Mutations in a minibinder designed against an SseB family protein

The target was an SseB family protein from Miniimonas arenae, possibly a single domain of it, and the binder was an 85-residue miniprotein. All structures and contacts were modelled, and every verdict on binding came from a computed assessment of the interface, not from measurement.

Target sequence: MAEPRRATPLEVAIRRATQGRVPTEVAVWSLYVATVFVLTPMTESGAPAPEGVQPLVLHREGKPFLAAFTHPDRVHPQFGEGRAVASLPGSVLLGAGAPEVGVVVNPATDIGFELPAEGLMAFRAVVQGPPPEEEGAAG

Starting binder sequence: NEEEEEEFFDEFERLAKMLWRLWLRIYRLAKSGDEEDEEELERQYRLLRMLLRRLKRMYEAFGEPRAFYYFRDERRRRYLEEELQ

Modelled complex:
Amino acid sequence: MAEPRRATPLEVAIRRATQGRVPTEVAVWSLYVATVFVLTPMTESGAPAPEGVQPLVLHREGKPFLAAFTHPDRVHPQFGEGRAVASLPGSVLLGAGAPEVGVVVNPATDIGFELPAEGLMAFRAVVQGPPPEEEGAAG
Amino acid sequence: NEEEEEEFFDEFERLAKMLWRLWLRIYRLAKSGDEEDEEELERQYRLLRMLLRRLKRMYEAFGEPRAFYYFRDERRRRYLEEELQ
């Protein structure tokens, strides 16, 4: 008997955070270390776009979010029209957007996760920032 | 098997919680700007990076799809569309 696909660690973290079993930040760290999947443009001929990976942007209540998926099977084939599925590290995804752009994972599902731009900026301030002596020394 | 998966996810989440607490400590130390905290802050950043590498290794060992470009094969896409009808 074939077994169903195991939930990814990110999917489990999202479920547990939604259930209140772990803080939301556990899902954020899980996302940071995960391999995630995004939809990126292709040319009309079906060739990959030469600009590289450009994750789909969704607007939610007028605010932009980069869309990501925990596994290729979360992307219905109909969304593949005109777009390729590409993988990238979650650390790259979380560093990729402009300051006003959030991240949404598995949008419109019960294993969805949304990180608004404000929270993402706070997260980046520690993870990507230099040691504090640079702030004082560099002037 | 389900028991092993639960133990894996418990350990994974434990490490992620450690990272969250460490993130908070680094944030507070960096905000204070105290010179006496410089060596402590460097130690905390080294620990942060070490824990991140461990968490990532655990994630990869669980059997996630590898980090490669995944482009849909035209034949594979047509097959999936037929399956969904």

The site was largely helical. It ran from the target's Pro9, Val12 and Arg16, across Val26, Trp29 and Val33, to Phe123 and Val126, with strands and loops at its edge. The binder covered it with two helices and the loop that followed them. Each variant was made from the best design so far and compared with it.

1. Changing Pro65 to Leu, in the binder's loop, reduced predicted binding. The proline had rested against the target's His71, and the variant could not be placed with confidence. Proline restricts the backbone, so leucine may have loosened the loop.

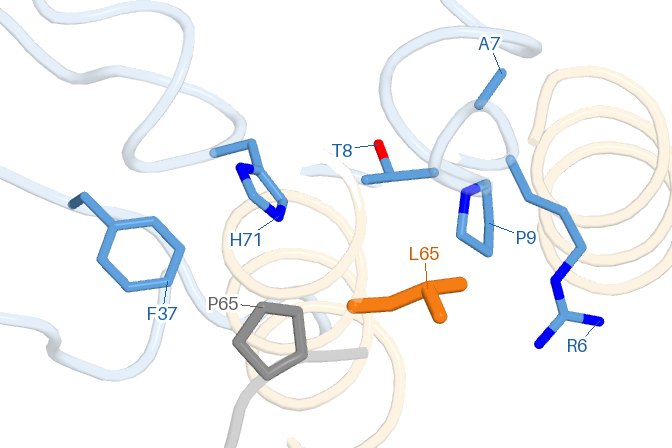
Pro65 to Leu, overlaid on the earlier pose near the target's Pro9, Phe37 and His71, with the old side chain gray, the new one orange and target residues blue. Throughout, dashed lines are the polar contacts of just the one model drawn; the text counts only contacts that most of the models share.

2. With Phe62 to Leu, in the second helix, the modelled interface deteriorated. Phe62 had lain against the target's Arg6 and Pro9, and its backbone had hydrogen-bonded to Arg6. No reliable pose emerged. Leucine retains the backbone groups, so the loss of the flat ring was the likelier cause.

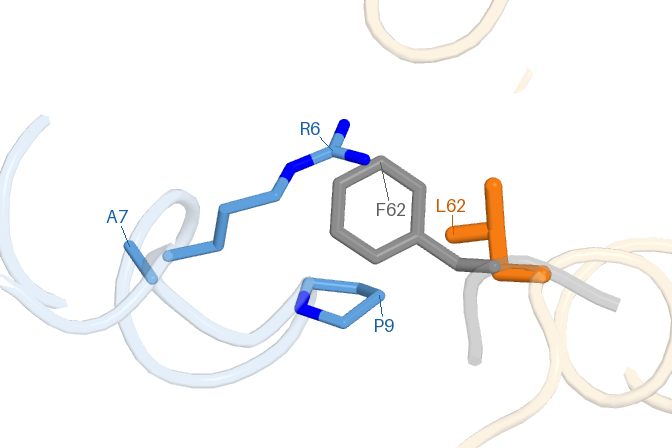
Phe62 to Leu, with the target's Arg6, Ala7 and Pro9.

3. The variant carrying Phe8 to Leu, in the first helix, was predicted to bind worse. Phe8 had met the target's Pro9, whereas the variant's position was uncertain. Aromatic faces pair well with proline rings, an interaction that leucine probably could not reproduce.

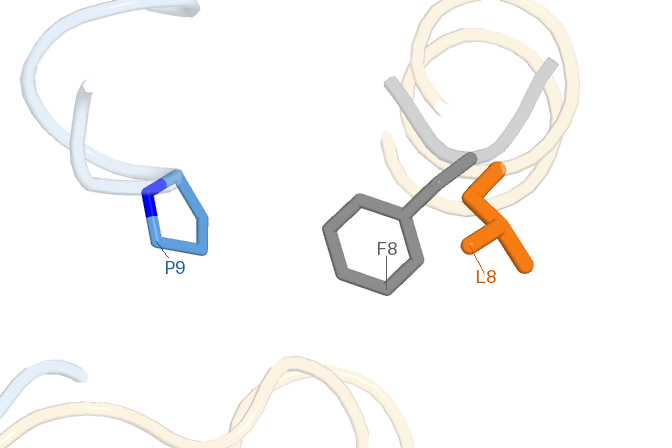
Phe8 to Leu, beside the target's Pro9.

4. Lys56 to Asp, in the second helix, came out behind in the prediction. The lysine had lain along the target's Val33 and hydrogen-bonded to its backbone. Aspartate is short and cannot donate such a bond, which may explain why no dependable complex was modelled.

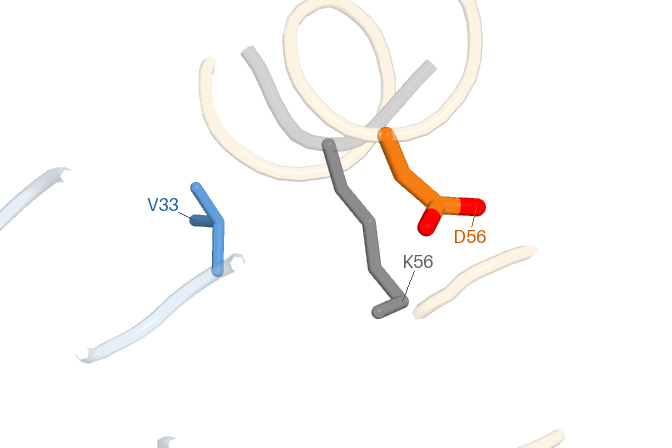
Lys56 to Asp, beside the target's Val33.

5. Predicted binding was reduced by Glu5 to Ile, early in the first helix. The glutamate had only grazed the target's Arg6, yet the variant had no trustworthy pose. An attraction between opposite charges may have been lost, but so slight a contact did not explain the result.

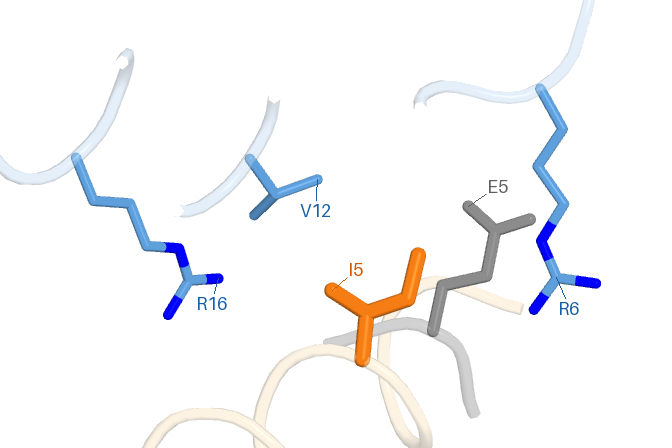
Glu5 to Ile, with the target's Arg6, Val12 and Arg16.

6. Shortening Leu55 to Val, in the second helix, made the modelled interface deteriorate. Leucine had reached the target's Trp29 and Val33, and the variant's placement was unresolved. Valine is also hydrophobic, but its shorter reach and lower preference for helices could both have counted against it.

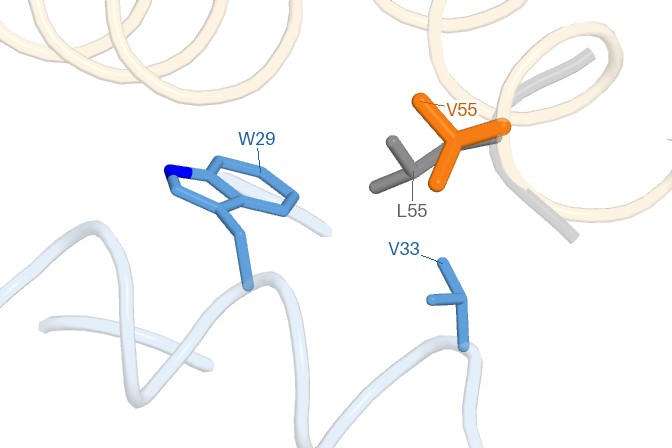
Leu55 to Val, with the target's Trp29 and Val33.

7. Tyr45 to Thr, also in the second helix, was predicted to bind worse. The tyrosine had hydrogen-bonded to the backbone of the target's Val126, and no convincing pose was found without it. Threonine also has a hydroxyl, but presumably too close to the helix to span that gap.

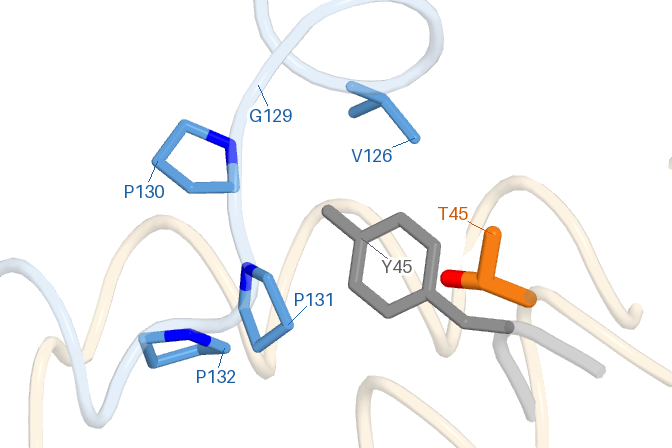
Tyr45 to Thr, overlaid on the earlier pose near the target's Val126, Gly129 and Pro132.

8. Replacing Phe9 with Ile, in the first helix, reduced predicted binding. The ring had covered the target's Pro9 and Val12, while the variant could not be docked reliably. Hydrophobicity alone seemed insufficient here, perhaps because isoleucine offered less surface.

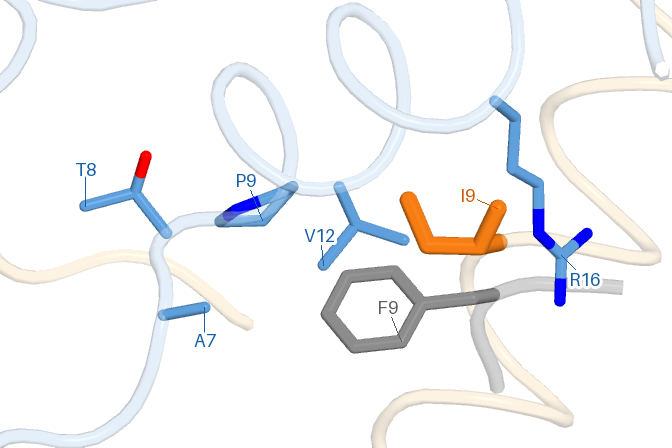
Phe9 to Ile, with the target's Pro9, Val12 and Arg16.

9. Phe12 to Arg, a turn further along that helix, came out behind in the prediction. Phe12 had sat among the target's Pro9, Ser30 and Val33. The variant's pose was doubtful, plausibly because a positive charge had entered a mostly nonpolar patch with no acidic partner.

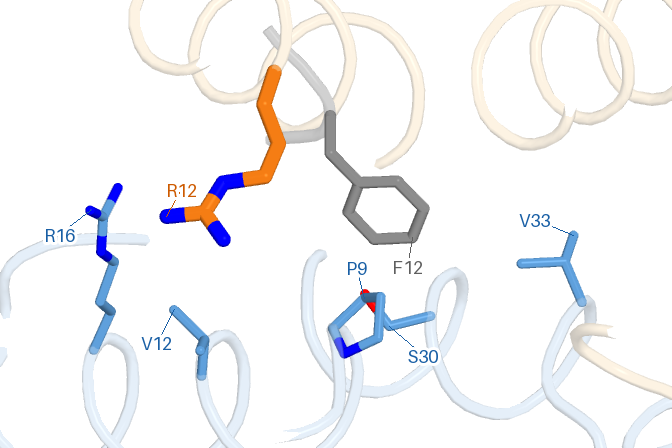
Phe12 to Arg, overlaid on the earlier pose near the target's Pro9, Ser30 and Val33.

10. Leu48 to Met, in the second helix, left predicted binding essentially unchanged. Leucine had brushed the target's Trp29, and methionine added equally faint contacts with Val126 and Val127. Elsewhere, the binder's Phe71 lost contact with the target's Pro48. The exchange of similar side chains seemed tolerated, but it was not retained.

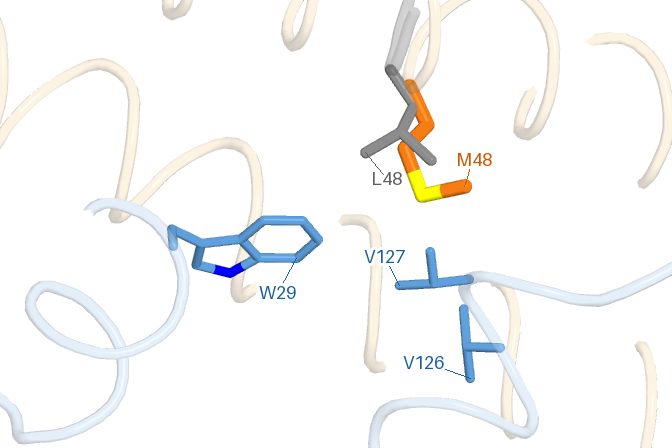
Leu48 to Met, with the target's Trp29, Val126 and Val127.

11. The modelled interface deteriorated with Asp10 to Gly, in the first helix. Aspartate had made only marginal contact with the target's Arg16, which hardly accounted for the variant's lack of a credible pose. Glycine may have destabilized the helix, or the negative charge may have helped at a distance.

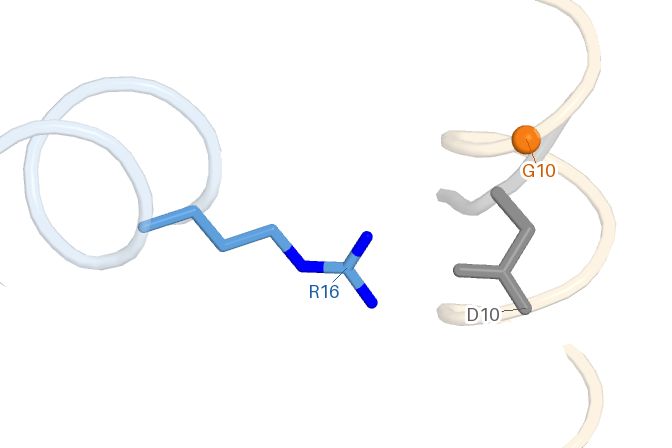
Asp10 to Gly, beside the target's Arg16.

12. Lys56 to Phe, in the second helix, was predicted to bind worse. The lysine's contact and hydrogen bond with the target's Val33 again gave way to an uncertain pose. Neither an acid nor an aromatic ring had substituted well, suggesting a need for a flexible side chain able to donate a hydrogen bond.

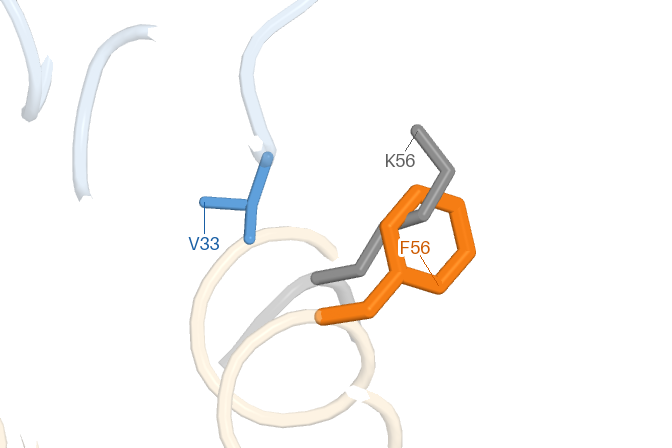
Lys56 to Phe, beside the target's Val33.

13. With Glu13 to Phe, in the first helix, predicted binding was greatly improved. Glutamate had touched the target's Val22 and formed a salt bridge with Arg16. Phenylalanine gave up that bridge but nestled against Val12, Ala13, Val26 and Arg16 itself. Covering this largely nonpolar patch was apparently worth more than the charge pair. The variant became the best design so far, and Phe13 was carried forward.

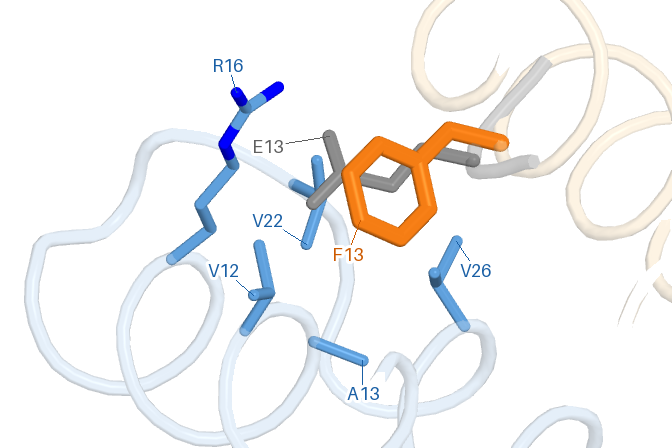
Glu13 to Phe, with the target's Val12, Ala13, Arg16, Val22 and Val26.

14. Phe8 to Leu, now made alongside Phe13 in the first helix, came out far behind in the prediction. Unlike the ring on the target's Pro9, leucine held no consistent contact. The binder's Trp23 also lost its hydrogen bond to the backbone of the target's Phe123, and the binder's Phe62 no longer rested on Arg6. These wider losses suggested that Phe8 helped to seat the whole binder.

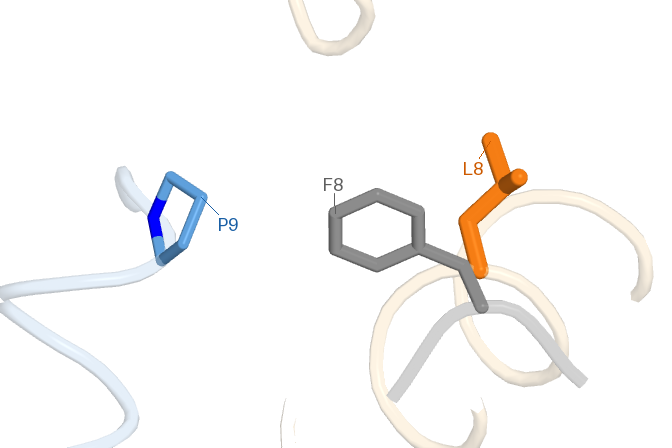
Phe8 to Leu, beside the target's Pro9.

15. Predicted binding was sharply reduced by Ala16 to Lys, in the first helix. The alanine's methyl group had fitted against the target's Val26, and the variant had no secure placement. A long, charged side chain probably could not be accommodated where the helices came so close.

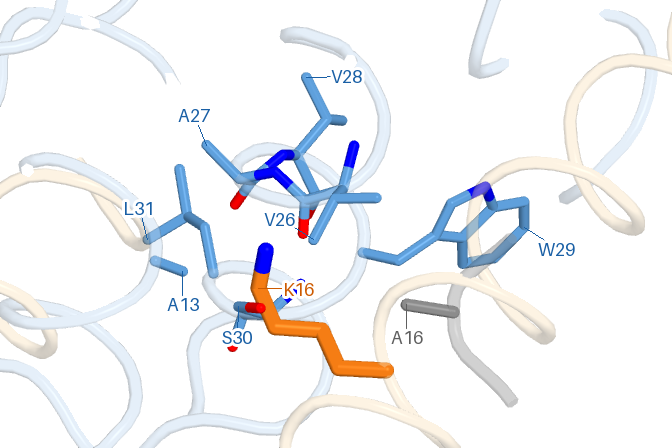
Ala16 to Lys, overlaid on the earlier pose near the target's Val26, Trp29 and Ser30.

16. Tyr59 to Met, in the second helix, was predicted to bind much worse. Tyrosine had contacted the target's Pro9, Leu10, Val33 and Ala34, and in this background it also hydrogen-bonded to the Leu10 backbone. Methionine kept the other contacts but lost both interactions with Leu10. The ring, its hydroxyl or both therefore appeared important.

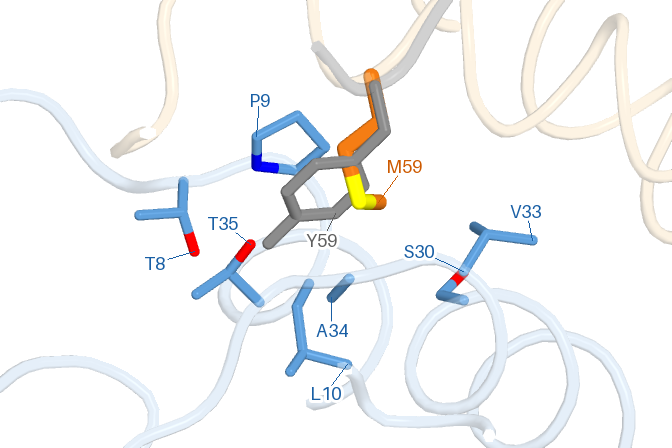
Tyr59 to Met, with the target's Pro9, Leu10, Val33 and Ala34.

17. Leu48 to Met, in the second helix of the Phe13 design, made no appreciable difference to predicted binding. As before, a glancing contact with the target's Trp29 extended weakly to Val126 and Val127. Neither side chain seemed to contribute much at the interface, and leucine was kept.

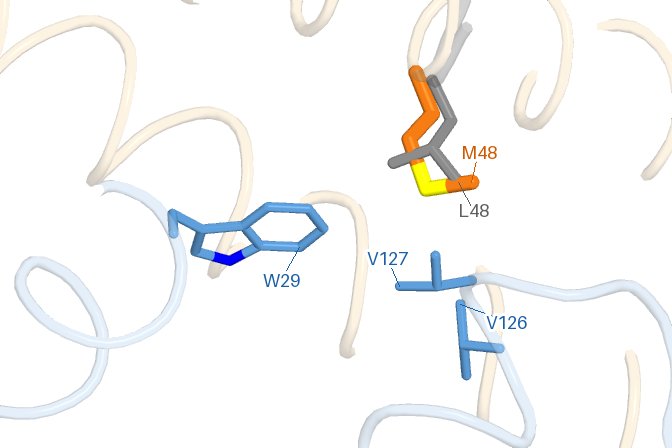
Leu48 to Met, with the target's Trp29, Val126 and Val127.

18. The modelled interface improved with Trp20 to Gln, in the first helix. Tryptophan had leaned on the target's Glu25. Glutamine preserved that contact and added a hydrogen bond to Trp29, so a smaller, polar side chain seemed better suited to this spot between an acid and an indole ring. Gln20 joined Phe13 in the best design so far.

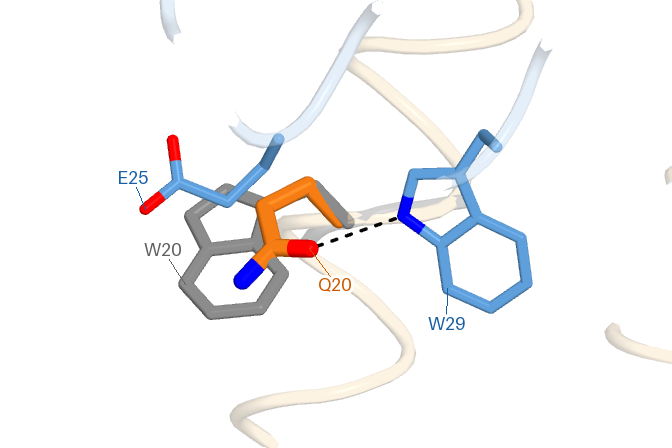
Trp20 to Gln, with the target's Glu25 and Trp29.

19. Enlarging Leu19 to Phe, in the first helix, left the variant far behind in the prediction. Leucine had fitted against the target's Trp29, and no well-defined complex was obtained with phenylalanine. The rigid ring may have crowded a tryptophan that several binder side chains already surrounded.

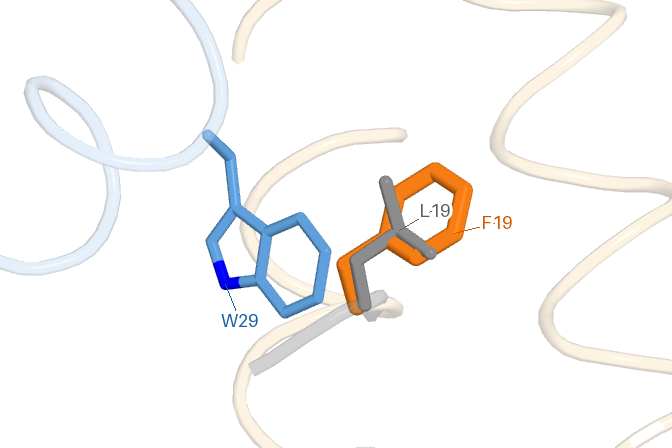
Leu19 to Phe, beside the target's Trp29.

The best design overall was variant 18, which combined Glu13 to Phe with Trp20 to Gln. It had a confidently modelled interface and was predicted to bind far better than the starting design.

Final binder sequence: NEEEEEEFFDEFFRLAKMLQRLWLRIYRLAKSGDEEDEEELERQYRLLRMLLRRLKRMYEAFGEPRAFYYFRDERRRRYLEEELQ

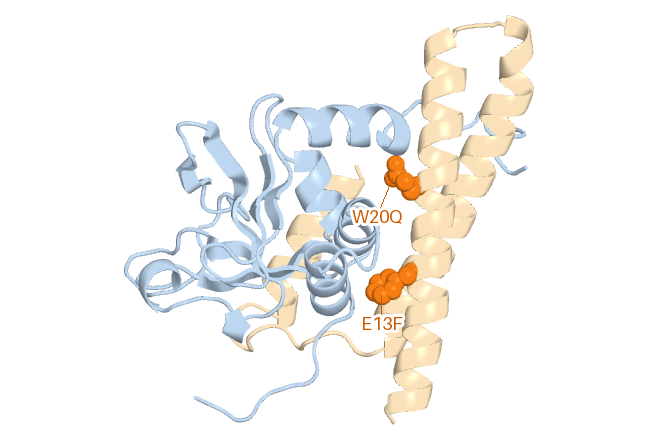
The whole final complex, with the target pale blue, the binder pale orange and the side chains that differ from the start as orange spheres.

Taken together, the predictions favored a binder that covered the target's Pro9 with aromatic rings, supplied by Phe8, Phe9, Phe12, Tyr59 and Phe62. They also favored phenylalanine over glutamate at binder position 13, facing the target's Val12, Ala13, Arg16 and Val26. In the middle of the site, fit seemed to matter more than bulk, with the small Ala16 against the target's Val26, and Leu19 and Leu55 against its Trp29.

Polar groups were favored where they could reach a partner: Gln20 at the target's Trp29, and Tyr45 at the backbone of its Val126. Lysine was preferred at binder position 56, although its hydrogen bond was absent from the final model, and Glu5, Asp10 and Pro65 were each preferred to the alternative tried. The binder's Trp23, Ile26, Tyr27 and Leu52 also contributed to the modelled interface but were never varied, while position 48 accepted leucine or methionine. The predictions argued against trading the rings around the target's Pro9 for aliphatic side chains, placing positive charges at binder positions 12 or 16, enlarging Leu19, and shortening Tyr45 or Leu55.